The target, an RNA polymerase sigma-70 ECF-like HTH domain-containing protein from Eubacteriales: MNDALNTKILLTLYKRIPEEIRRNEKKVLKIASRSFYGYGAAETMKTYEKIIDMNDEKIRLINLKLLIDKAFNLLVSEDMRVIIMRFIKGLTFQEMADELDVSIRQVFRLYDTAITSFTTQLEYLKFPQEKIAAEFGDLMIYKETCFRLSNEYGVMD

The starting design, a 72-residue minibinder: MKISLEIAIALSLMRSHLAFLSRRIERAERGLEGLSGGERRRRLRDLRDFYDMVESFRDSVVARVLREAAAQ

Computed backbone of the complex, before any changes:
Amino acid sequence: MNDALNTKILLTLYKRIPEEIRRNEKKVLKIASRSFYGYGAAETMKTYEKIIDMNDEKIRLINLKLLIDKAFNLLVSEDMRVIIMRFIKGLTFQEMADELDVSIRQVFRLYDTAITSFTTQLEYLKFPQEKIAAEFGDLMIYKETCFRLSNEYGVMD
Amino acid sequence: MKISLEIAIALSLMRSHLAFLSRRIERAERGLEGLSGGERRRRLRDLRDFYDMVESFRDSVVARVLREAAAQ
Repeated sequence: MNDALNTKILLTLYKRIPEEIRRNEKKVLKIASRSFYGYGAAETMKTYEKIIDMNDEKIRLINLKLLIDKAFNLLVSEDMRVIIMRFIKGLTFQEMADELDVSIRQVFRLYDTAITSFTTQLEYLKFPQEKIAAEFGDLMIYKETCFRLSNEYGVMD
Repeated sequence: MKISLEIAIALSLMRSHLAFLSRRIERAERGLEGLSGGERRRRLRDLRDFYDMVESFRDSVVARVLREAAAQ
């Protein structure tokens, strides 16, 4: 199902954001360690442009993390707990049921409520689903996460 | 004014490259590369064009940094 797909993408990729920022910084340092004096003008300018693009990507990753953090801070504690268990701790739905001492059917209901609540906070923060995709959809970690979730659910086939 | 790691690296690389090109241009102007007059003219044209491209890009990055600083 495609309702709140972008919300699930953001929550799924959240833990990867710090590592992706570090990966970008390492790539820039590797580029900087190379000699450019053997390159022609076109290749040299392409390299400078790449470094600037990586700076832009890093800023977008930072802004994405801040958006998710702000939305987390607006959740009631019950919804925040469910999000943390599923997306930060990586618990299966059965593991969540065991920890919360409820049926797995109740866990699915709590999960749906938490996703809806998070989506509502994103909308309050002026990030409805279409803006999330427009602003962040071309980030590599976003595309990778979207592809993985689409394959897991089979909805996008 | 604080600039990102990436911007600082790009500006440092462009500064170094402009200095390198400037030295190459100077050597060609003085005839120190052992080139014929035609070869020297072509080399100077190419080096000056390359220098202008790097300088223009550096100026665009500086302008962007100044705009972002003014928006704070």

The binder laid two helices across a mostly helical site, running from the target's N24 to K58, with Y37 in a loop and Y48 near the middle. All structures and binding outcomes here came from computation, not from measurement.

## Variant 1

L13F with F50M was predicted to bind far more weakly than the starting design. In the first helix, L13 had rested against the target's A32 and F36; in the second, F50 had covered target G40, A41 and T44. The variant found no reliable placement, leaving the cause unclear.

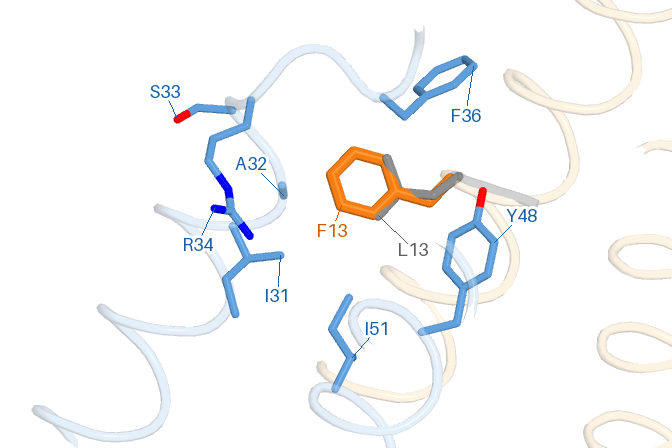
L13F near target A32, F36 and Y48, with the old side chain gray, the new one orange and target residues blue. These views use one predicted model apiece and draw its polar contacts as dashes; some don't hold up in repeat predictions, and the text doesn't count them.

## Variant 2

F20Y left predicted binding about the same. Either ring lay against the target's Y37, and the added hydroxyl brought no new contact. The starting design was kept.

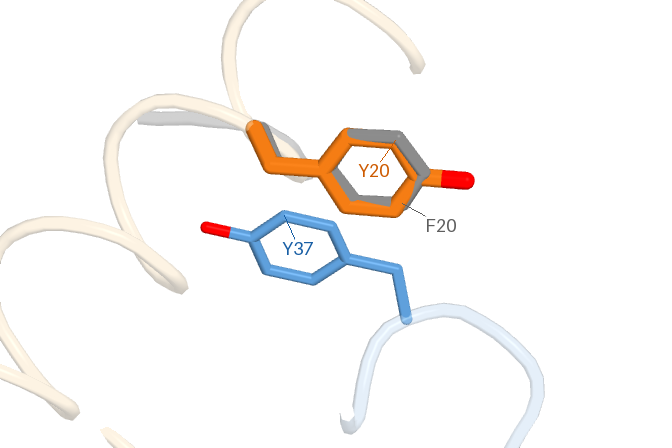
F20Y beside target Y37.

## Variant 3

A10I was expected to help. Alanine in the first helix had only grazed the target's I51 and I52, whereas isoleucine reached both and Y48 too, probably filling spare room on this hydrophobic patch. This variant became the current lead.

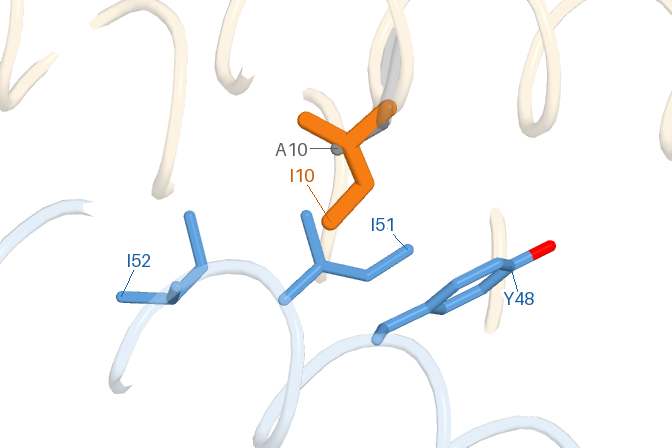
A10I with target Y48, I51 and I52.

## Variant 4

With E6N and I9V, the binder was predicted to bind more tightly. E6 had formed a salt bridge with the target's K58 but sat near the negatively charged target E25. Neutral asparagine gave up both the bridge and the repulsion, and hydrogen-bonded to target N24. V9 preserved contact with target V28 and L29. Charge relief is a plausible explanation, though neither change was tested alone. Both were carried forward.

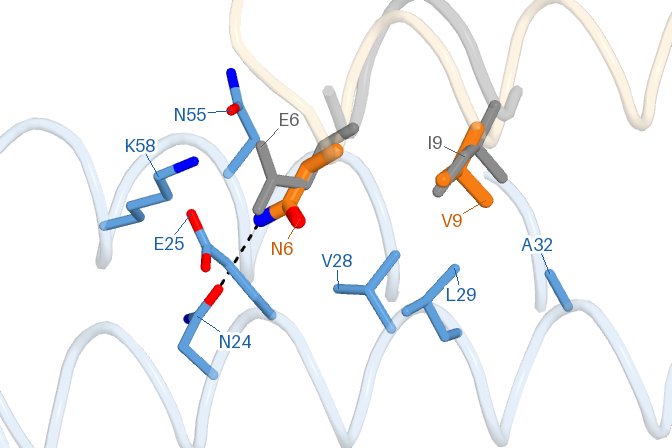
E6N and I9V among target N24, E25, V28, L29 and K58.

## Variant 5

M53F was expected to hurt badly. Methionine in the second helix had touched the target's A41 and M45; the ring left A41 for Y48. Nearby, binder V54 lost target M45 and binder F57 lost target E49, suggesting that the rigid ring disturbed its neighbors.

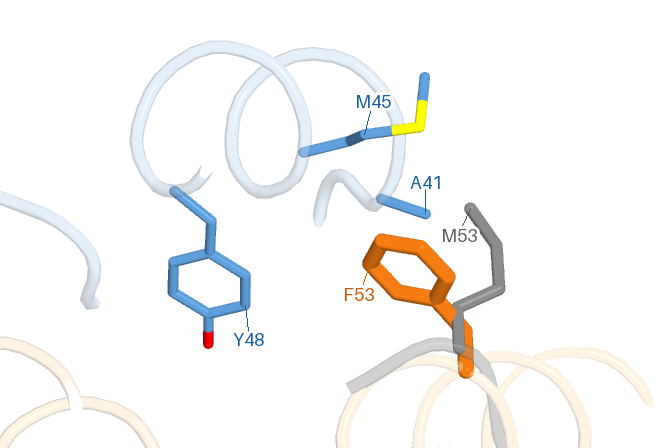
M53F with target A41, M45 and Y48.

## Variant 6

Combining I7H, I10V, F50Y and F57L sharply weakened predicted binding. The original residues had spanned much of the site: I7 at the target's N55, I10 and F57 around its Y48 and I52, and F50 by its G40. No dependable pose emerged, so no single change could be blamed.

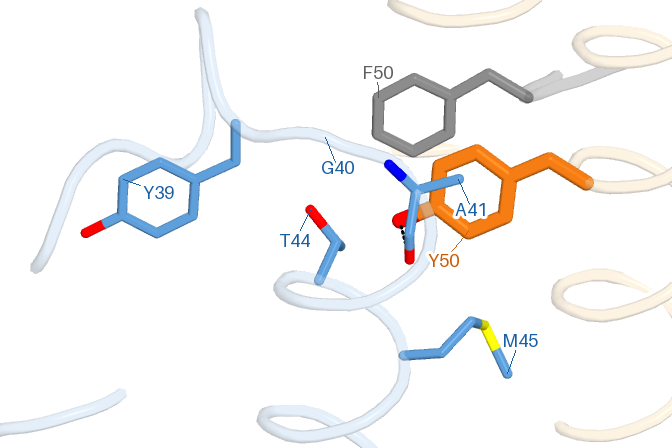
F50Y near target G40, A41 and T44.

## Variant 7

A variant carrying I7Q, I10V, S16N and F50E was predicted to bind much more weakly. Q7 let go of the target's N55, V10 no longer filled the hydrophobic patch, and N16 only brushed target Y37. E50 hydrogen-bonded to target T44 and the backbone of G38 to G40, but these bonds apparently could not offset the lost packing.

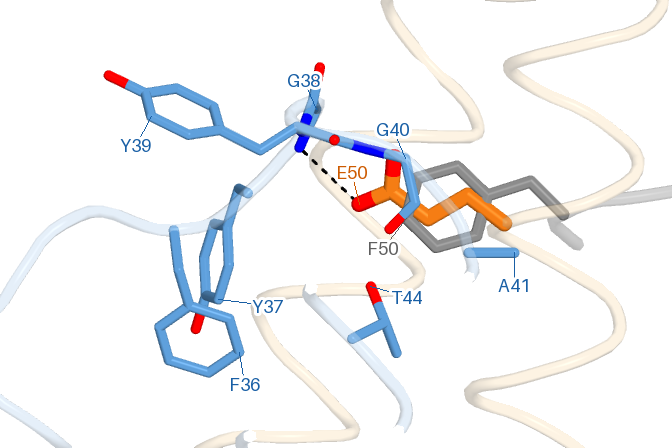
F50E beside target G38, Y39, G40 and T44.

## Variant 8

R64F was expected to hurt. Arginine in the second helix had formed a salt bridge with the target's D56, while phenylalanine found no lasting partner. Losing that charge pair was the likely cost.

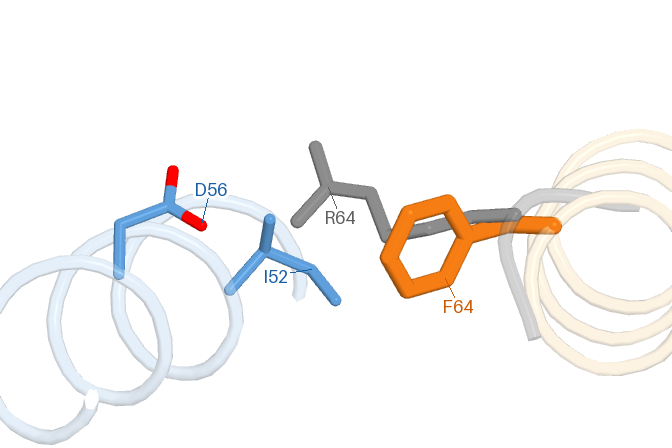
R64F near target I52 and D56.

## Variant 9

Predicted binding fell steeply with S4D, V9L, S16E and F50D. D4 traded a hydrogen bond to the target's N55 for a salt bridge with its K58, and L9 shifted from target V28 toward A32. E16 lost target Y37, and D50 retained only target A41. Stripping away this packing may have outweighed the new bridge.

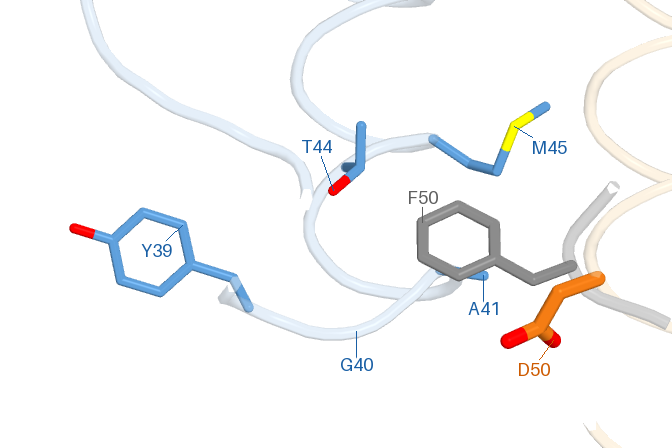
F50D with target G40, A41 and T44.

## Variant 10

Together, S4Q, L13I, F20Y and F57S were expected to hurt greatly. Q4 lost the hydrogen bond to the target's N55, I13 slipped off target Y48, and the small S57 gave up target M45, E49 and I52. Y20 gained a hydrogen bond to the backbone of target Y37, seemingly too little compensation.

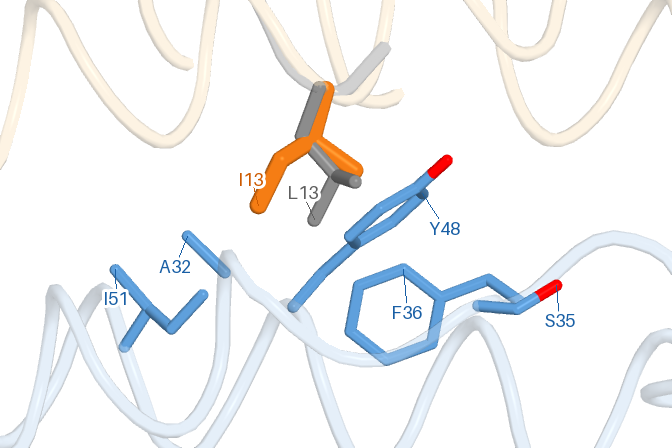
L13I among target A32, S35, F36 and Y48.

## Variant 11

I10K was predicted to bind far more weakly than the current lead. Isoleucine had nestled among the target's Y48, I51 and I52, and with lysine no convincing complex formed. Burying a charge in that nonpolar patch was probably too costly.

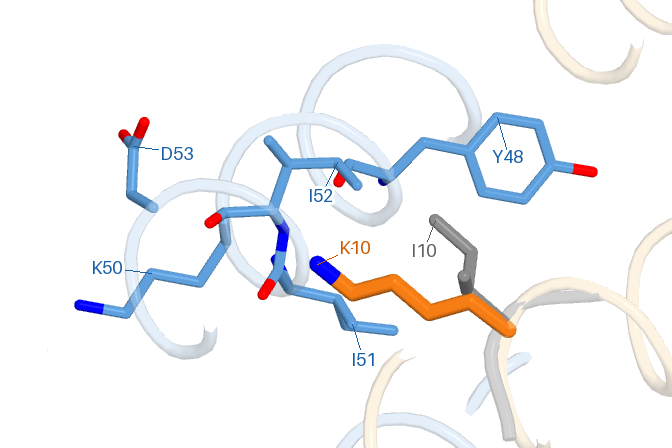
I10K laid onto the earlier design's pose, near target Y48, I51 and I52.

## Variant 12

Pairing N6Y with F50I caused a large drop in predicted binding. The changes removed the asparagine that bonded to the target's N24 and the ring that covered its G40, A41 and T44. The binder's position became uncertain, and the two effects could not be separated.

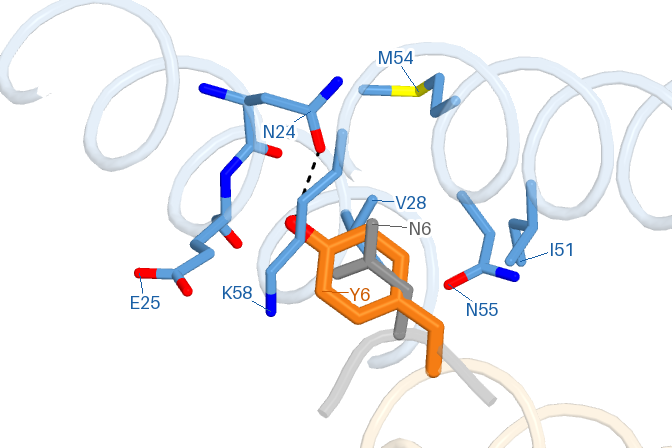
N6Y near target N24, V28 and N55.

## Variant 13

The set L5F, F20W, E33D and M53R was predicted to bind more tightly. F5 kept the target's E25 and added its L29, while W20 stayed against target Y37. R53 held target A41 and M45 as methionine had, presumably through its flexible carbon chain. The binder's loop residue 33 made no lasting contact in either form. No change could be credited individually, and all four entered the current lead.

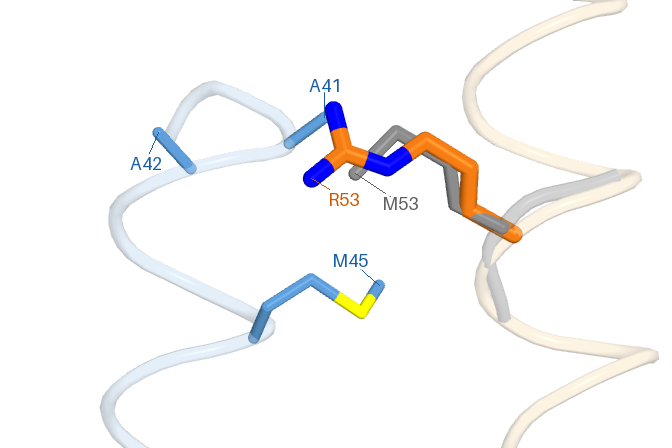
M53R with target A41, A42 and M45.

## Variant 14

L13Y was expected to hurt severely. Leucine had bridged the target's A32 and Y48, whereas tyrosine touched A32 and S33. Binder H17 stopped packing against target Y48, and binder I10 lost target I52, so the ring probably fitted poorly.

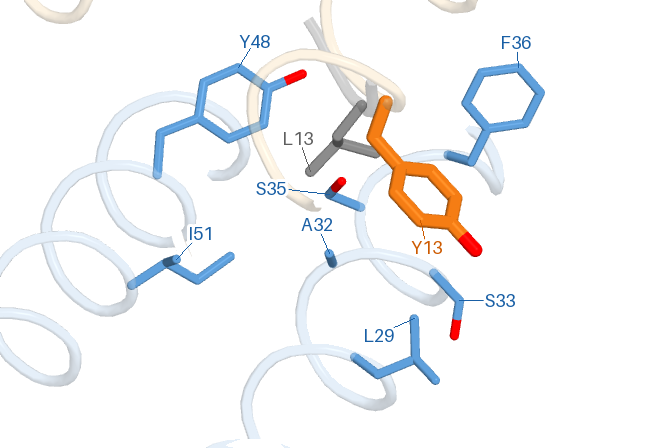
L13Y among target A32, S33 and Y48.

## Variant 15

F57Y made little difference to predicted binding. Tyrosine retained the target's Y48, E49 and I52 and also reached its M45, an addition that brought no evident benefit. The current lead kept F57.

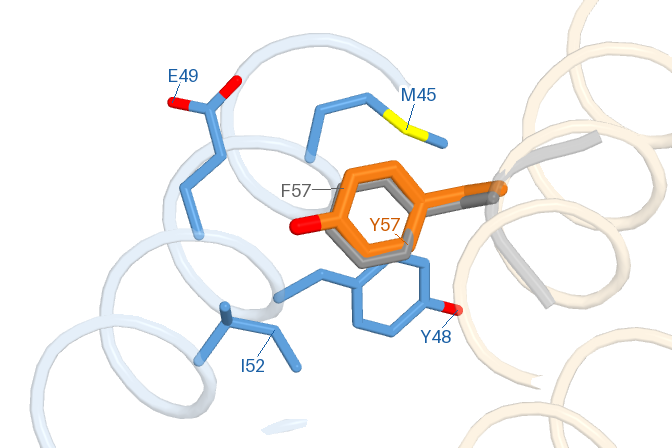
F57Y with target M45, Y48, E49 and I52.

## Variant 16

With V54M, much weaker binding was predicted. Valine had sat against the target's M45 and Y48, and the variant had no trustworthy pose. The longer methionine may have overfilled a tight space.

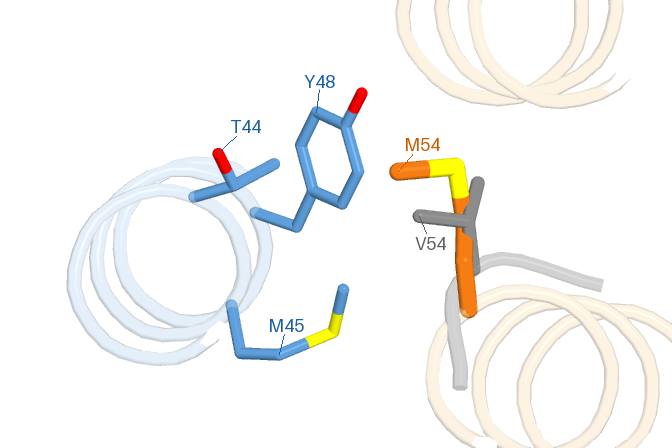
V54M near target T44, M45 and Y48.

## Variant 17

L13I, this time alone, was expected to hurt substantially. Isoleucine kept the target's A32 but exchanged its Y48 for F36, and binder H17 again lost its packing against Y48. Since leucine and isoleucine are the same size, shape seemed to matter here.

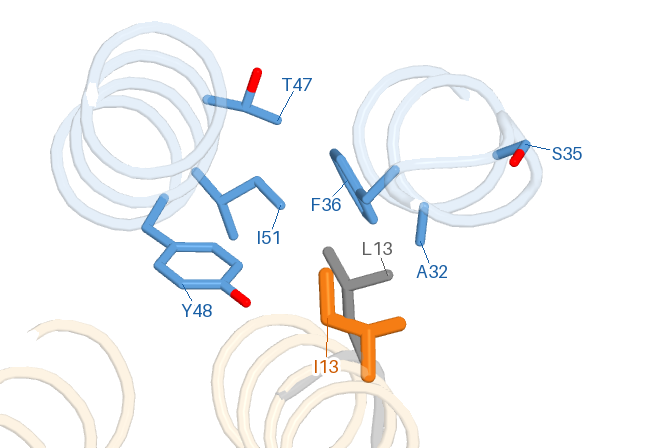
L13I with target A32, F36 and Y48.

## Variant 18

I10Y with F57L was predicted to bind far more weakly. Both original side chains had leaned on the target's Y48 and I52, and no well-defined complex remained. Crowding at position 10, lost coverage at 57, or both could have been responsible.

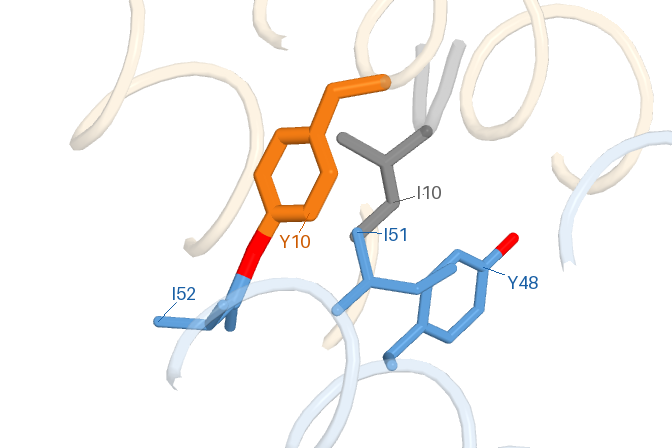
I10Y near target Y48, I51 and I52.

## What this target wants

The best design was variant 13, which carried L5F, E6N, I9V, A10I, F20W, E33D and M53R and was predicted, with a confidently modelled interface, to bind far more tightly than the start.

Its sequence: MKISFNIAVILSLMRSHLAWLSRRIERAERGLDGLSGGERRRRLRDLRDFYDRVESFRDSVVARVLREAAAQ

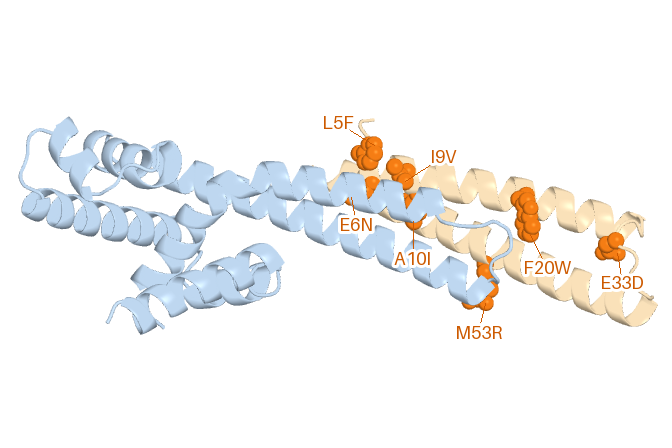
The final complex, with the target pale blue, the binder pale orange and side chains that differ from the start as orange spheres.

The predictions favored a closely fitted, mostly hydrophobic core around the target's Y48: isoleucine at binder position 10, leucine at 13, valine at 54 and phenylalanine or tyrosine at 57. Binder M14 and the hydrogen-bonding H17, neither of them varied, also met Y48.

Around that core, they favored an aromatic residue at 20 against target Y37, a flexible chain at 53 over target A41 and M45, and arginine at 64 opposite target D56. Binder F5, neutral N6 and V9 suited the target's N24 to L29 stretch, though they arrived in combinations. Every variant replacing binder F50 fared much worse, but each carried other changes too.

The changes to avoid, according to the predictions, were lysine at binder position 10, tyrosine or isoleucine at 13, phenylalanine at 53 or 64, and methionine at 54. New hydrogen bonds and salt bridges did not rescue variants that gave up core packing.